The target is a CobW/HypB/UreG nucleotide-binding domain-containing protein from Clostridium, possibly just one domain of it. The site spans a helix, a nearby strand and adjoining loops, and the binder is a nanobody, numbered sequentially rather than by an antibody scheme. All structures and outcomes here are computed predictions, untested by experiment.

Target sequence: MRADLEIVCGFIEAGKTAFINALNELTKIKDEDTFIILTEDGHSKIEENSKEYKVIYFNDDISLIASKIKVAICQYKPYKIIIEYNGTYTMEEFYKTYAETLNKYCRLKCVYYIINGRTFLYYFKNLSELFIPYIENSNLILINNCKEITNKEIDEIYHIISSINYSGHILFSDDNSAILNELRKSNLFLNNKYRKIKMNFRKRFN

Starting nanobody, the first parent sequence: QVQLVESGGGLVQPGRSLRLSCAASGYILRFGESAWYRQAPGKQRELVASIFGESYTRYADSVKGRFTISRDNGKNTVYLQMNSLKPEDTAVYYCNVGAEEYWGQGTQVTVSS

Co-folded model of the target and the binder:
Amino acid sequence: MRADLEIVCGFIEAGKTAFINALNELTKIKDEDTFIILTEDGHSKIEENSKEYKVIYFNDDISLIASKIKVAICQYKPYKIIIEYNGTYTMEEFYKTYAETLNKYCRLKCVYYIINGRTFLYYFKNLSELFIPYIENSNLILINNCKEITNKEIDEIYHIISSINYSGHILFSDDNSAILNELRKSNLFLNNKYRKIKMNFRKRFN
Amino acid sequence: QVQLVESGGGLVQPGRSLRLSCAASGYILRFGESAWYRQAPGKQRELVASIFGESYTRYADSVKGRFTISRDNGKNTVYLQMNSLKPEDTAVYYCNVGAEEYWGQGTQVTVSS
Repeated sequence: MRADLEIVCGFIEAGKTAFINALNELTKIKDEDTFIILTEDGHSKIEENSKEYKVIYFNDDISLIASKIKVAICQYKPYKIIIEYNGTYTMEEFYKTYAETLNKYCRLKCVYYIINGRTFLYYFKNLSELFIPYIENSNLILINNCKEITNKEIDEIYHIISSINYSGHILFSDDNSAILNELRKSNLFLNNKYRKIKMNFRKRFN
Repeated sequence: QVQLVESGGGLVQPGRSLRLSCAASGYILRFGESAWYRQAPGKQRELVASIFGESYTRYADSVKGRFTISRDNGKNTVYLQMNSLKPEDTAVYYCNVGAEEYWGQGTQVTVSS
């Protein structure tokens, strides 16, 4: 059976590593190994549990990420792979690589997009082309750092995102420490059986 | 056209509960901010609670722990569950969507012994 692949996208310091930690806490299953592939040198650390998570840091050319994933699958045979994907790499490049090489070894289950709520409106105004592909193709979008912005700003962010992706889930969090509770409150991660059914609500790309 | 219809207000004794409802038409609640505001006589309108997306909520300090905002997206309705009511909660309560863009007509809540 192919491993499940989940992708966590976002710019540096949006909270991707904190999201991965929260996701792992909610979705961990005894005796199901999860591999985490980090594609950037972040400021937060993944919590390494001895036998449940293995962390691989990837600091090579993105063209080599497929082979790294393939080796990890073949060598460790994990149930799930989570990729922390650098927001500066294009989604088109990844989906092409996935369609050509990775789909034999893993099934793309879910794409998460982590947005820094403090900076989104400014950067979207000036650089919307960097955001739109990630917004369009994500199953769940988390707006982080909302404690520092007004209700009007949150509402504006929500309208922009929902106008681009009306079918995905949109969640908000005050900061990194609140992410776990917000995911728990959403009921999207109630258990692995239910979680798989719920998180497979979008068709695969390709 | 956006229409917001509040219901559930009334006169209650201190310590009791009320549940306010706001049914929306012409605005899809799950795609935006929904909120409850209140205005006591002679005071400015104040935010009581707001909800964004699935479950992200904010509350005024004076109601935190006693009031709960929620939403039924199937009925396009936002609720305010008000527990442990105090005389200070006496006000006209307004449904609001779009971060102050659209308002209901208000429903009176009076907490009196």

Q: Is the G53R candidate, changed in CDR2, predicted to be the better binder?

A: No, it is predicted to be worse. The binder's Gly53 makes no steady target contact, yet with arginine the complex cannot be placed reliably. There may be little room here.

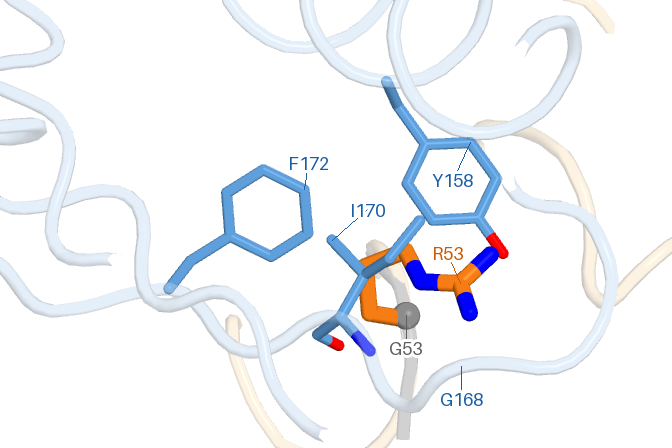
G53R overlaid on the parent's pose, with the old residue gray, the new one orange, and target Tyr158, Ile170 and Phe172 blue. Only one of the repeated predictions is pictured each time, with dashes for its possible hydrogen bonds; a bond that most other predictions lack is treated as absent in the text.

Q: Is R30W, in CDR1, expected to tighten or loosen binding?

A: Neither; predicted binding is about the same. The binder's Arg30 only grazes target Tyr158, whereas Trp30 forms a backbone hydrogen bond to it. Binder Phe31 adds another to target His159, but the gains bring no clear benefit.

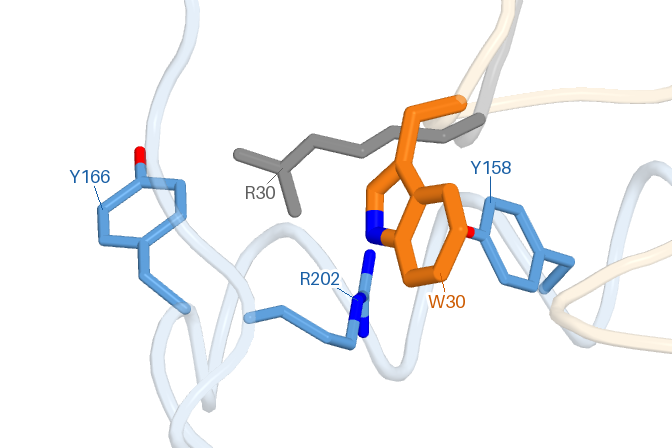
R30W with target Tyr158, Tyr166 and Arg202.

Q: True or false: with Y56D, in CDR2, predicted binding falls below the parent's.

A: True. The binder's Tyr56 rests against target Cys146, Phe172, Ser173 and Asp174, and hydrogen-bonds to Asp174. Aspartate leaves the pose uncertain, plausibly because it removes the ring and brings negative charge near an acid.

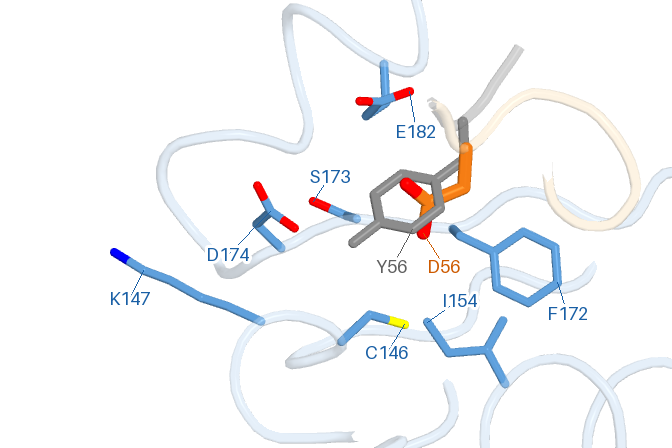
Y56D overlaid on the parent's pose, with target Phe172, Ser173 and Asp174.

Q: Does G53E make a better binder in the model?

A: No, predicted worse. Like arginine, glutamate in place of the binder's Gly53 yields no dependable pose. Opposite charges fare alike, which points toward size or backbone shape.

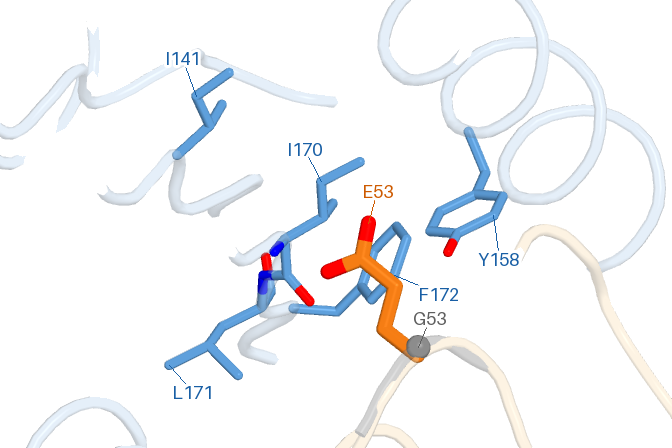
G53E overlaid on the parent's pose, with target Tyr158, Ile170 and Phe172.

Q: Should Y56L bind more tightly or more loosely than the parent sequence?

A: More loosely, the model predicts, and with no clear pose. Leucine is hydrophobic, but probably cannot reproduce the flat face that binder Tyr56 presents to target Phe172.

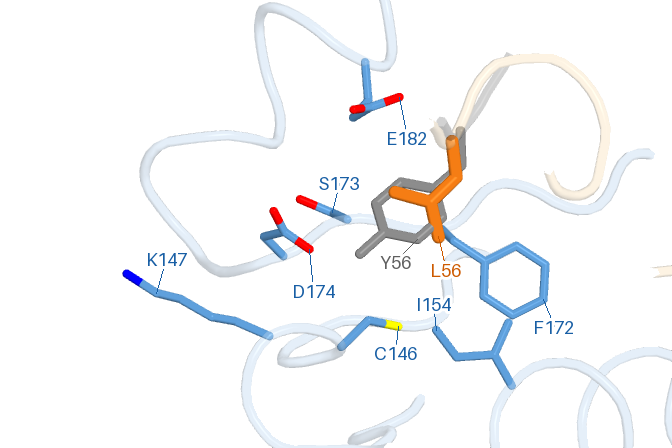
Y56L with target Cys146, Phe172 and Asp174.

Q: True or false: F52I, in CDR2, weakens predicted binding.

A: False; it is predicted to bind better. The binder's Phe52 lies against target Asn151, Ile154 and Phe172. Isoleucine keeps the last two and trades Asn151 for Asp155 and Tyr158.

Elsewhere, binder Phe31 gains a backbone hydrogen bond to target His159, and binder Glu54 touches and hydrogen-bonds to target His169, while binder Tyr56 leaves target Cys146. The smaller, branched side chain may let the loops settle more snugly. F52I joins the parent sequence.

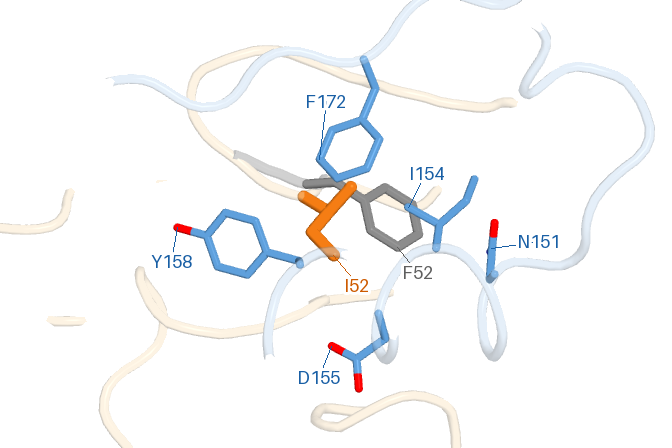
F52I with target Ile154, Asp155, Tyr158 and Phe172.

Q: Is the R30S candidate predicted to improve on this new parent?

A: Yes, and R30S is carried forward. The binder's Arg30 now has a backbone hydrogen bond to target Tyr158, and serine keeps it, so the contacts do not explain the gain.

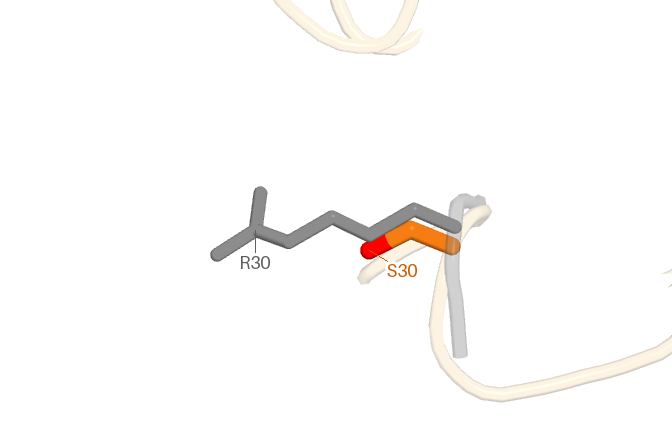
R30S, with no target residue close enough to draw.

Q: Is G98Q, in CDR3, expected to tighten or loosen binding?

A: Predicted binding is far looser. The binder's Gly98 just brushes target Asp155, and glutamine leaves no trustworthy pose. A side chain here may crowd the interface or distort the loop.

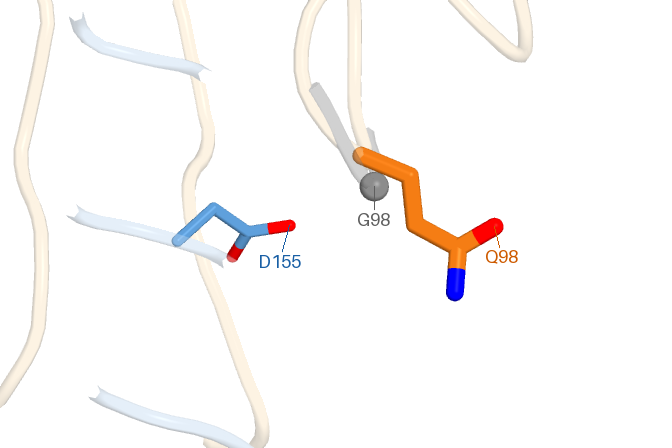
G98Q with target Asp155.

Q: True or false: E101D, in CDR3, lowers predicted binding.

A: False; it is predicted to bind just as well. Neither acid at binder position 101 holds a steady target contact, so shortening it probably matters little.

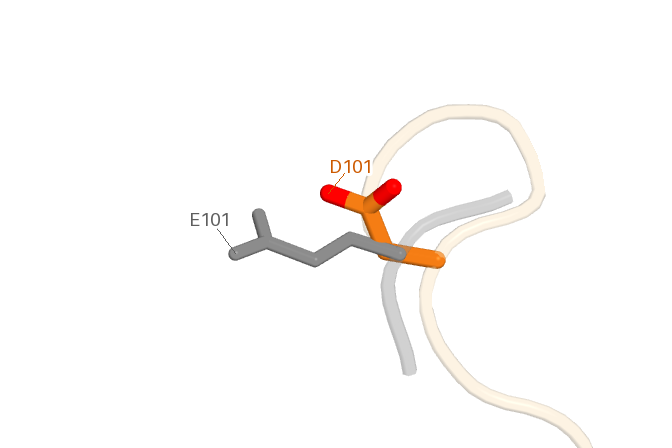
E101D, with no target residue within drawing range.

Q: Is G53N predicted to be the better binder?

A: No, predicted far worse. The binder's Gly53 now skims target Tyr158 and Ile170, and even a modest, neutral asparagine makes the pose unreliable. That strengthens the case that this spot needs glycine's smallness or flexibility.

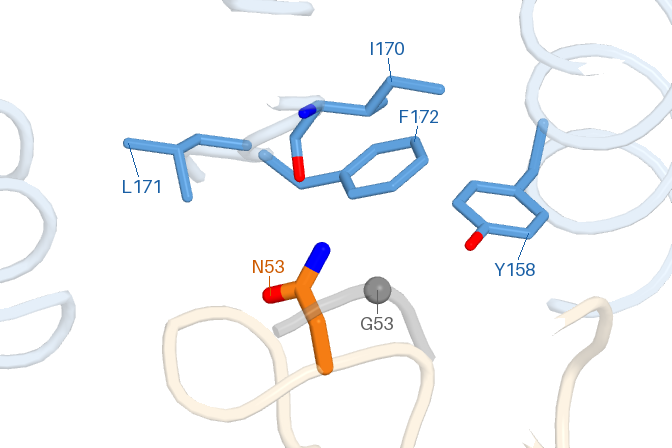
G53N overlaid on the parent's pose, with target Tyr158 and Ile170.

Q: Should Y56P bind more tightly or more loosely?

A: Much more loosely, by prediction. In this parent, binder Tyr56 covers target Ile154, Phe172, Ser173 and Asp174, still hydrogen-bonding to the last. Proline gives no convincing pose, likely because it both removes the aromatic ring and constrains the backbone.

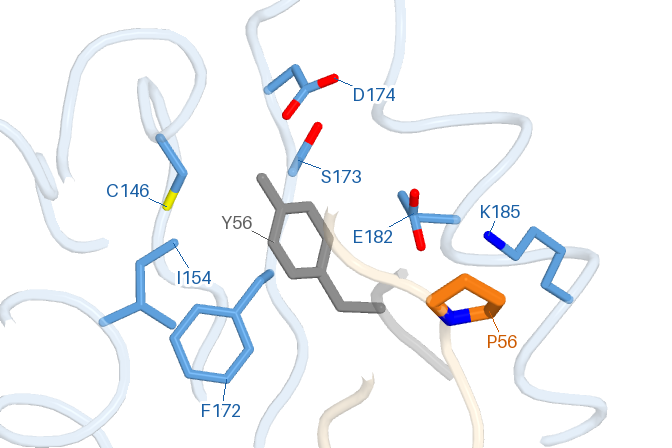
Y56P overlaid on the parent's pose, with target Ile154, Phe172 and Asp174.

Q: True or false: with E33L, in CDR1, predicted binding drops.

A: False; it is predicted to bind far better. The binder's Glu33 hydrogen-bonds to target Asn151 and sits against target Asp155, to which its backbone also bonds. Leucine keeps both Asp155 contacts and packs against Asn151 instead of bonding to it. Removing a negative charge beside an aspartate, while still filling the space, is the likely benefit. E33L enters the parent sequence.

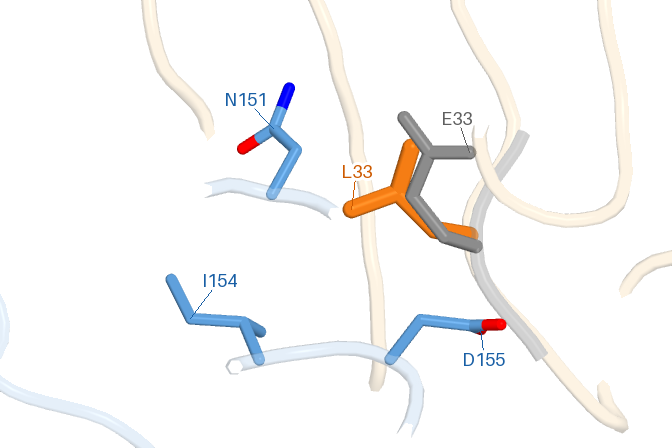
E33L with target Asn151, Ile154 and Asp155.

Q: Is L33W predicted to improve on that?

A: No, predicted far worse. Tryptophan retains leucine's contacts with target Asn151 and Asp155, and binder Ile52 gains a contact with Asp155. However, binder Ser50 loses its hydrogen bond to Asn151, suggesting that the bulky ring disturbs its neighbours.

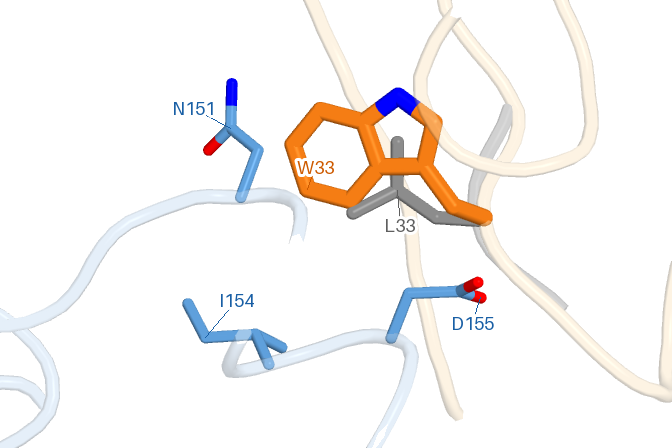
L33W with target Asn151, Ile154 and Asp155.

Q: Is R58E, in CDR2, expected to tighten or loosen binding?

A: It is predicted to loosen it greatly. The binder's Arg58 hydrogen-bonds to target Asn151 and to the backbone of target Cys146 and Ile149. Glutamate loses these bonds and sits near the like charge of target Asp174, probably repelling it. The pose shifts, parting binder Ser50 from target Asn151 and binder Tyr56 from target Ile154.

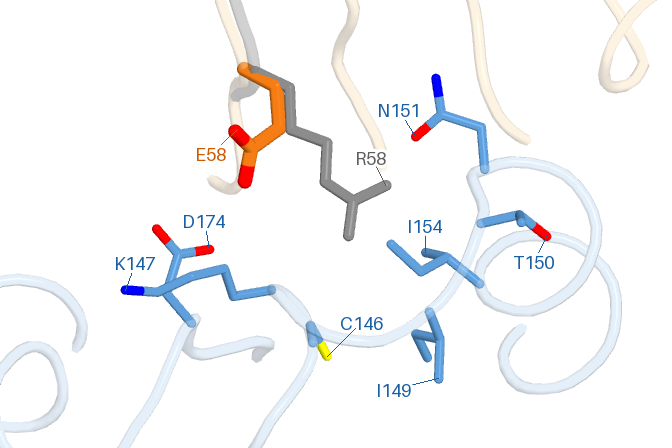
R58E with target Cys146, Ile149, Asn151 and Asp174.

Q: True or false: Y56H reduces predicted binding.

A: True, it is predicted to bind less well. The binder's Tyr56 contacts target Ile154, Phe172 and Ser173 and hydrogen-bonds to Asp174, while histidine keeps only Phe172. Its smaller, more polar ring apparently covers too little of the patch.

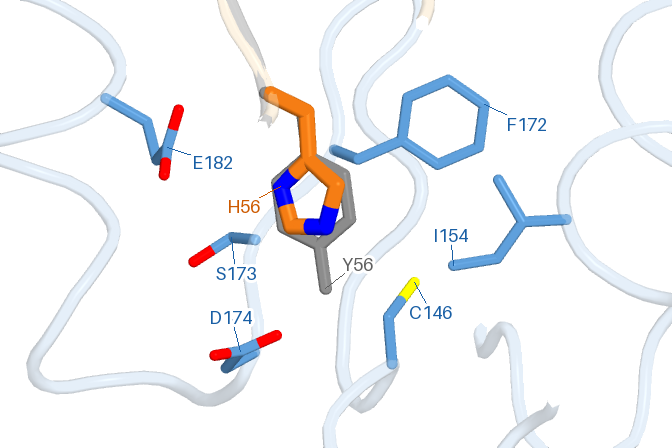
Y56H with target Ile154, Phe172, Ser173 and Asp174.

Q: Does E54G, in CDR2, make a better binder in the model?

A: No, predicted comparable. The binder's Glu54 hydrogen-bonds to target His169 and leans on Leu171, and glycine holds neither contact. They seem to contribute little overall.

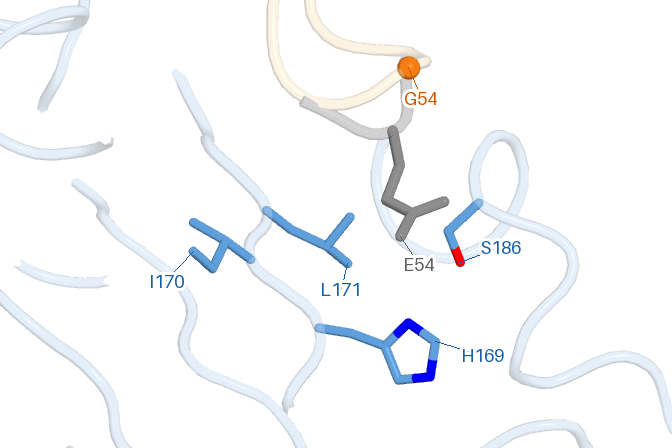
E54G with target His169 and Leu171.

Q: Should Y56F bind more tightly or more loosely?

A: Neither; predicted binding is about equal. Phenylalanine loses tyrosine's hydrogen bond to target Asp174 but packs against Ile154, Phe172, Ser173 and Asp174. Binder Arg58 also gains a salt bridge to Asp174, which may compensate. The six-membered ring appears to matter more than the hydroxyl.

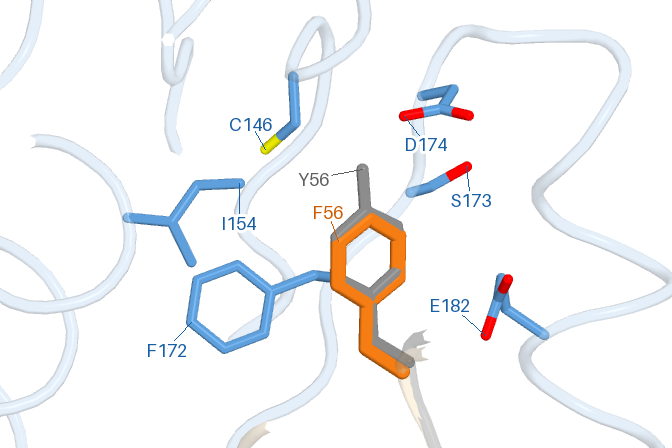
Y56F with target Ile154, Phe172, Ser173 and Asp174.

Q: True or false: with L33I, predicted binding falls below the parent's.

A: False; it is predicted to bind equally well, and leucine stays. Isoleucine preserves the packing against target Asn151 and Asp155 and the backbone bond to Asp155. Size and lack of charge seem more important than branching.

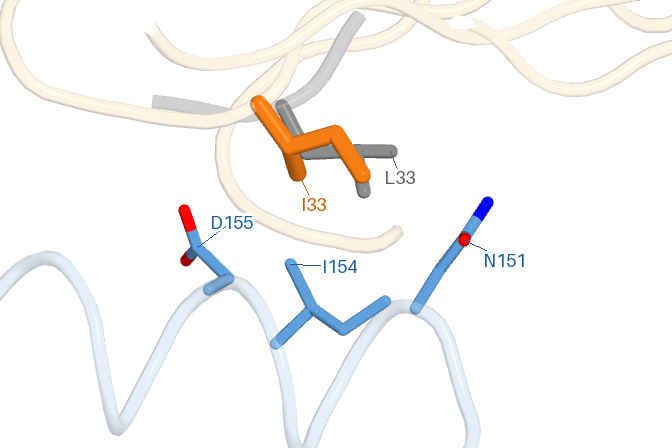
L33I with target Asn151, Ile154 and Asp155.

The best design overall carries R30S/E33L/F52I. It is predicted to bind far better than the starting nanobody, and its interface is modelled with confidence.

Final sequence: QVQLVESGGGLVQPGRSLRLSCAASGYILSFGLSAWYRQAPGKQRELVASIIGESYTRYADSVKGRFTISRDNGKNTVYLQMNSLKPEDTAVYYCNVGAEEYWGQGTQVTVSS

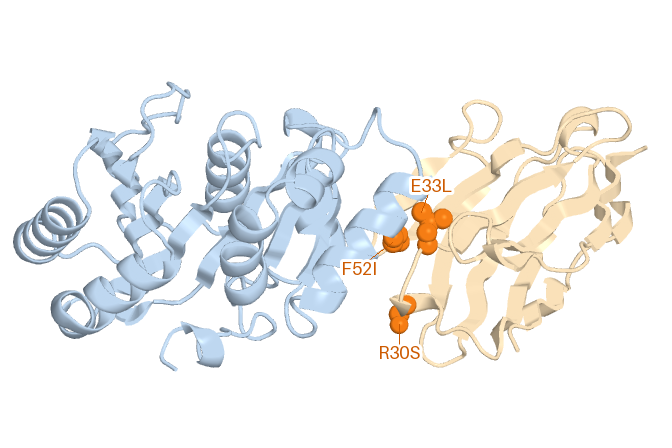
The final complex, with the target pale blue, the binder pale orange and the side chains that differ from the start as orange spheres.

For this target, the predictions favor a medium aliphatic side chain, leucine or isoleucine, at binder position 33 against target Asn151 and Asp155. They prefer isoleucine to phenylalanine at binder 52, facing target Ile154, Tyr158 and Phe172, and want tyrosine or phenylalanine at binder 56, over target Ile154 and Phe172. Binder Arg58 is worth keeping for its hydrogen bonds, as is room for binder Ser50 to reach target Asn151.

The model also favors serine over arginine at binder 30, for unclear reasons, and tolerates the replacements tried at 54 and 101. It argues against replacing binder Gly53 or Gly98, putting tryptophan at 33, losing the six-membered ring at 56, or placing acids beside the target's Asp155 and Asp174.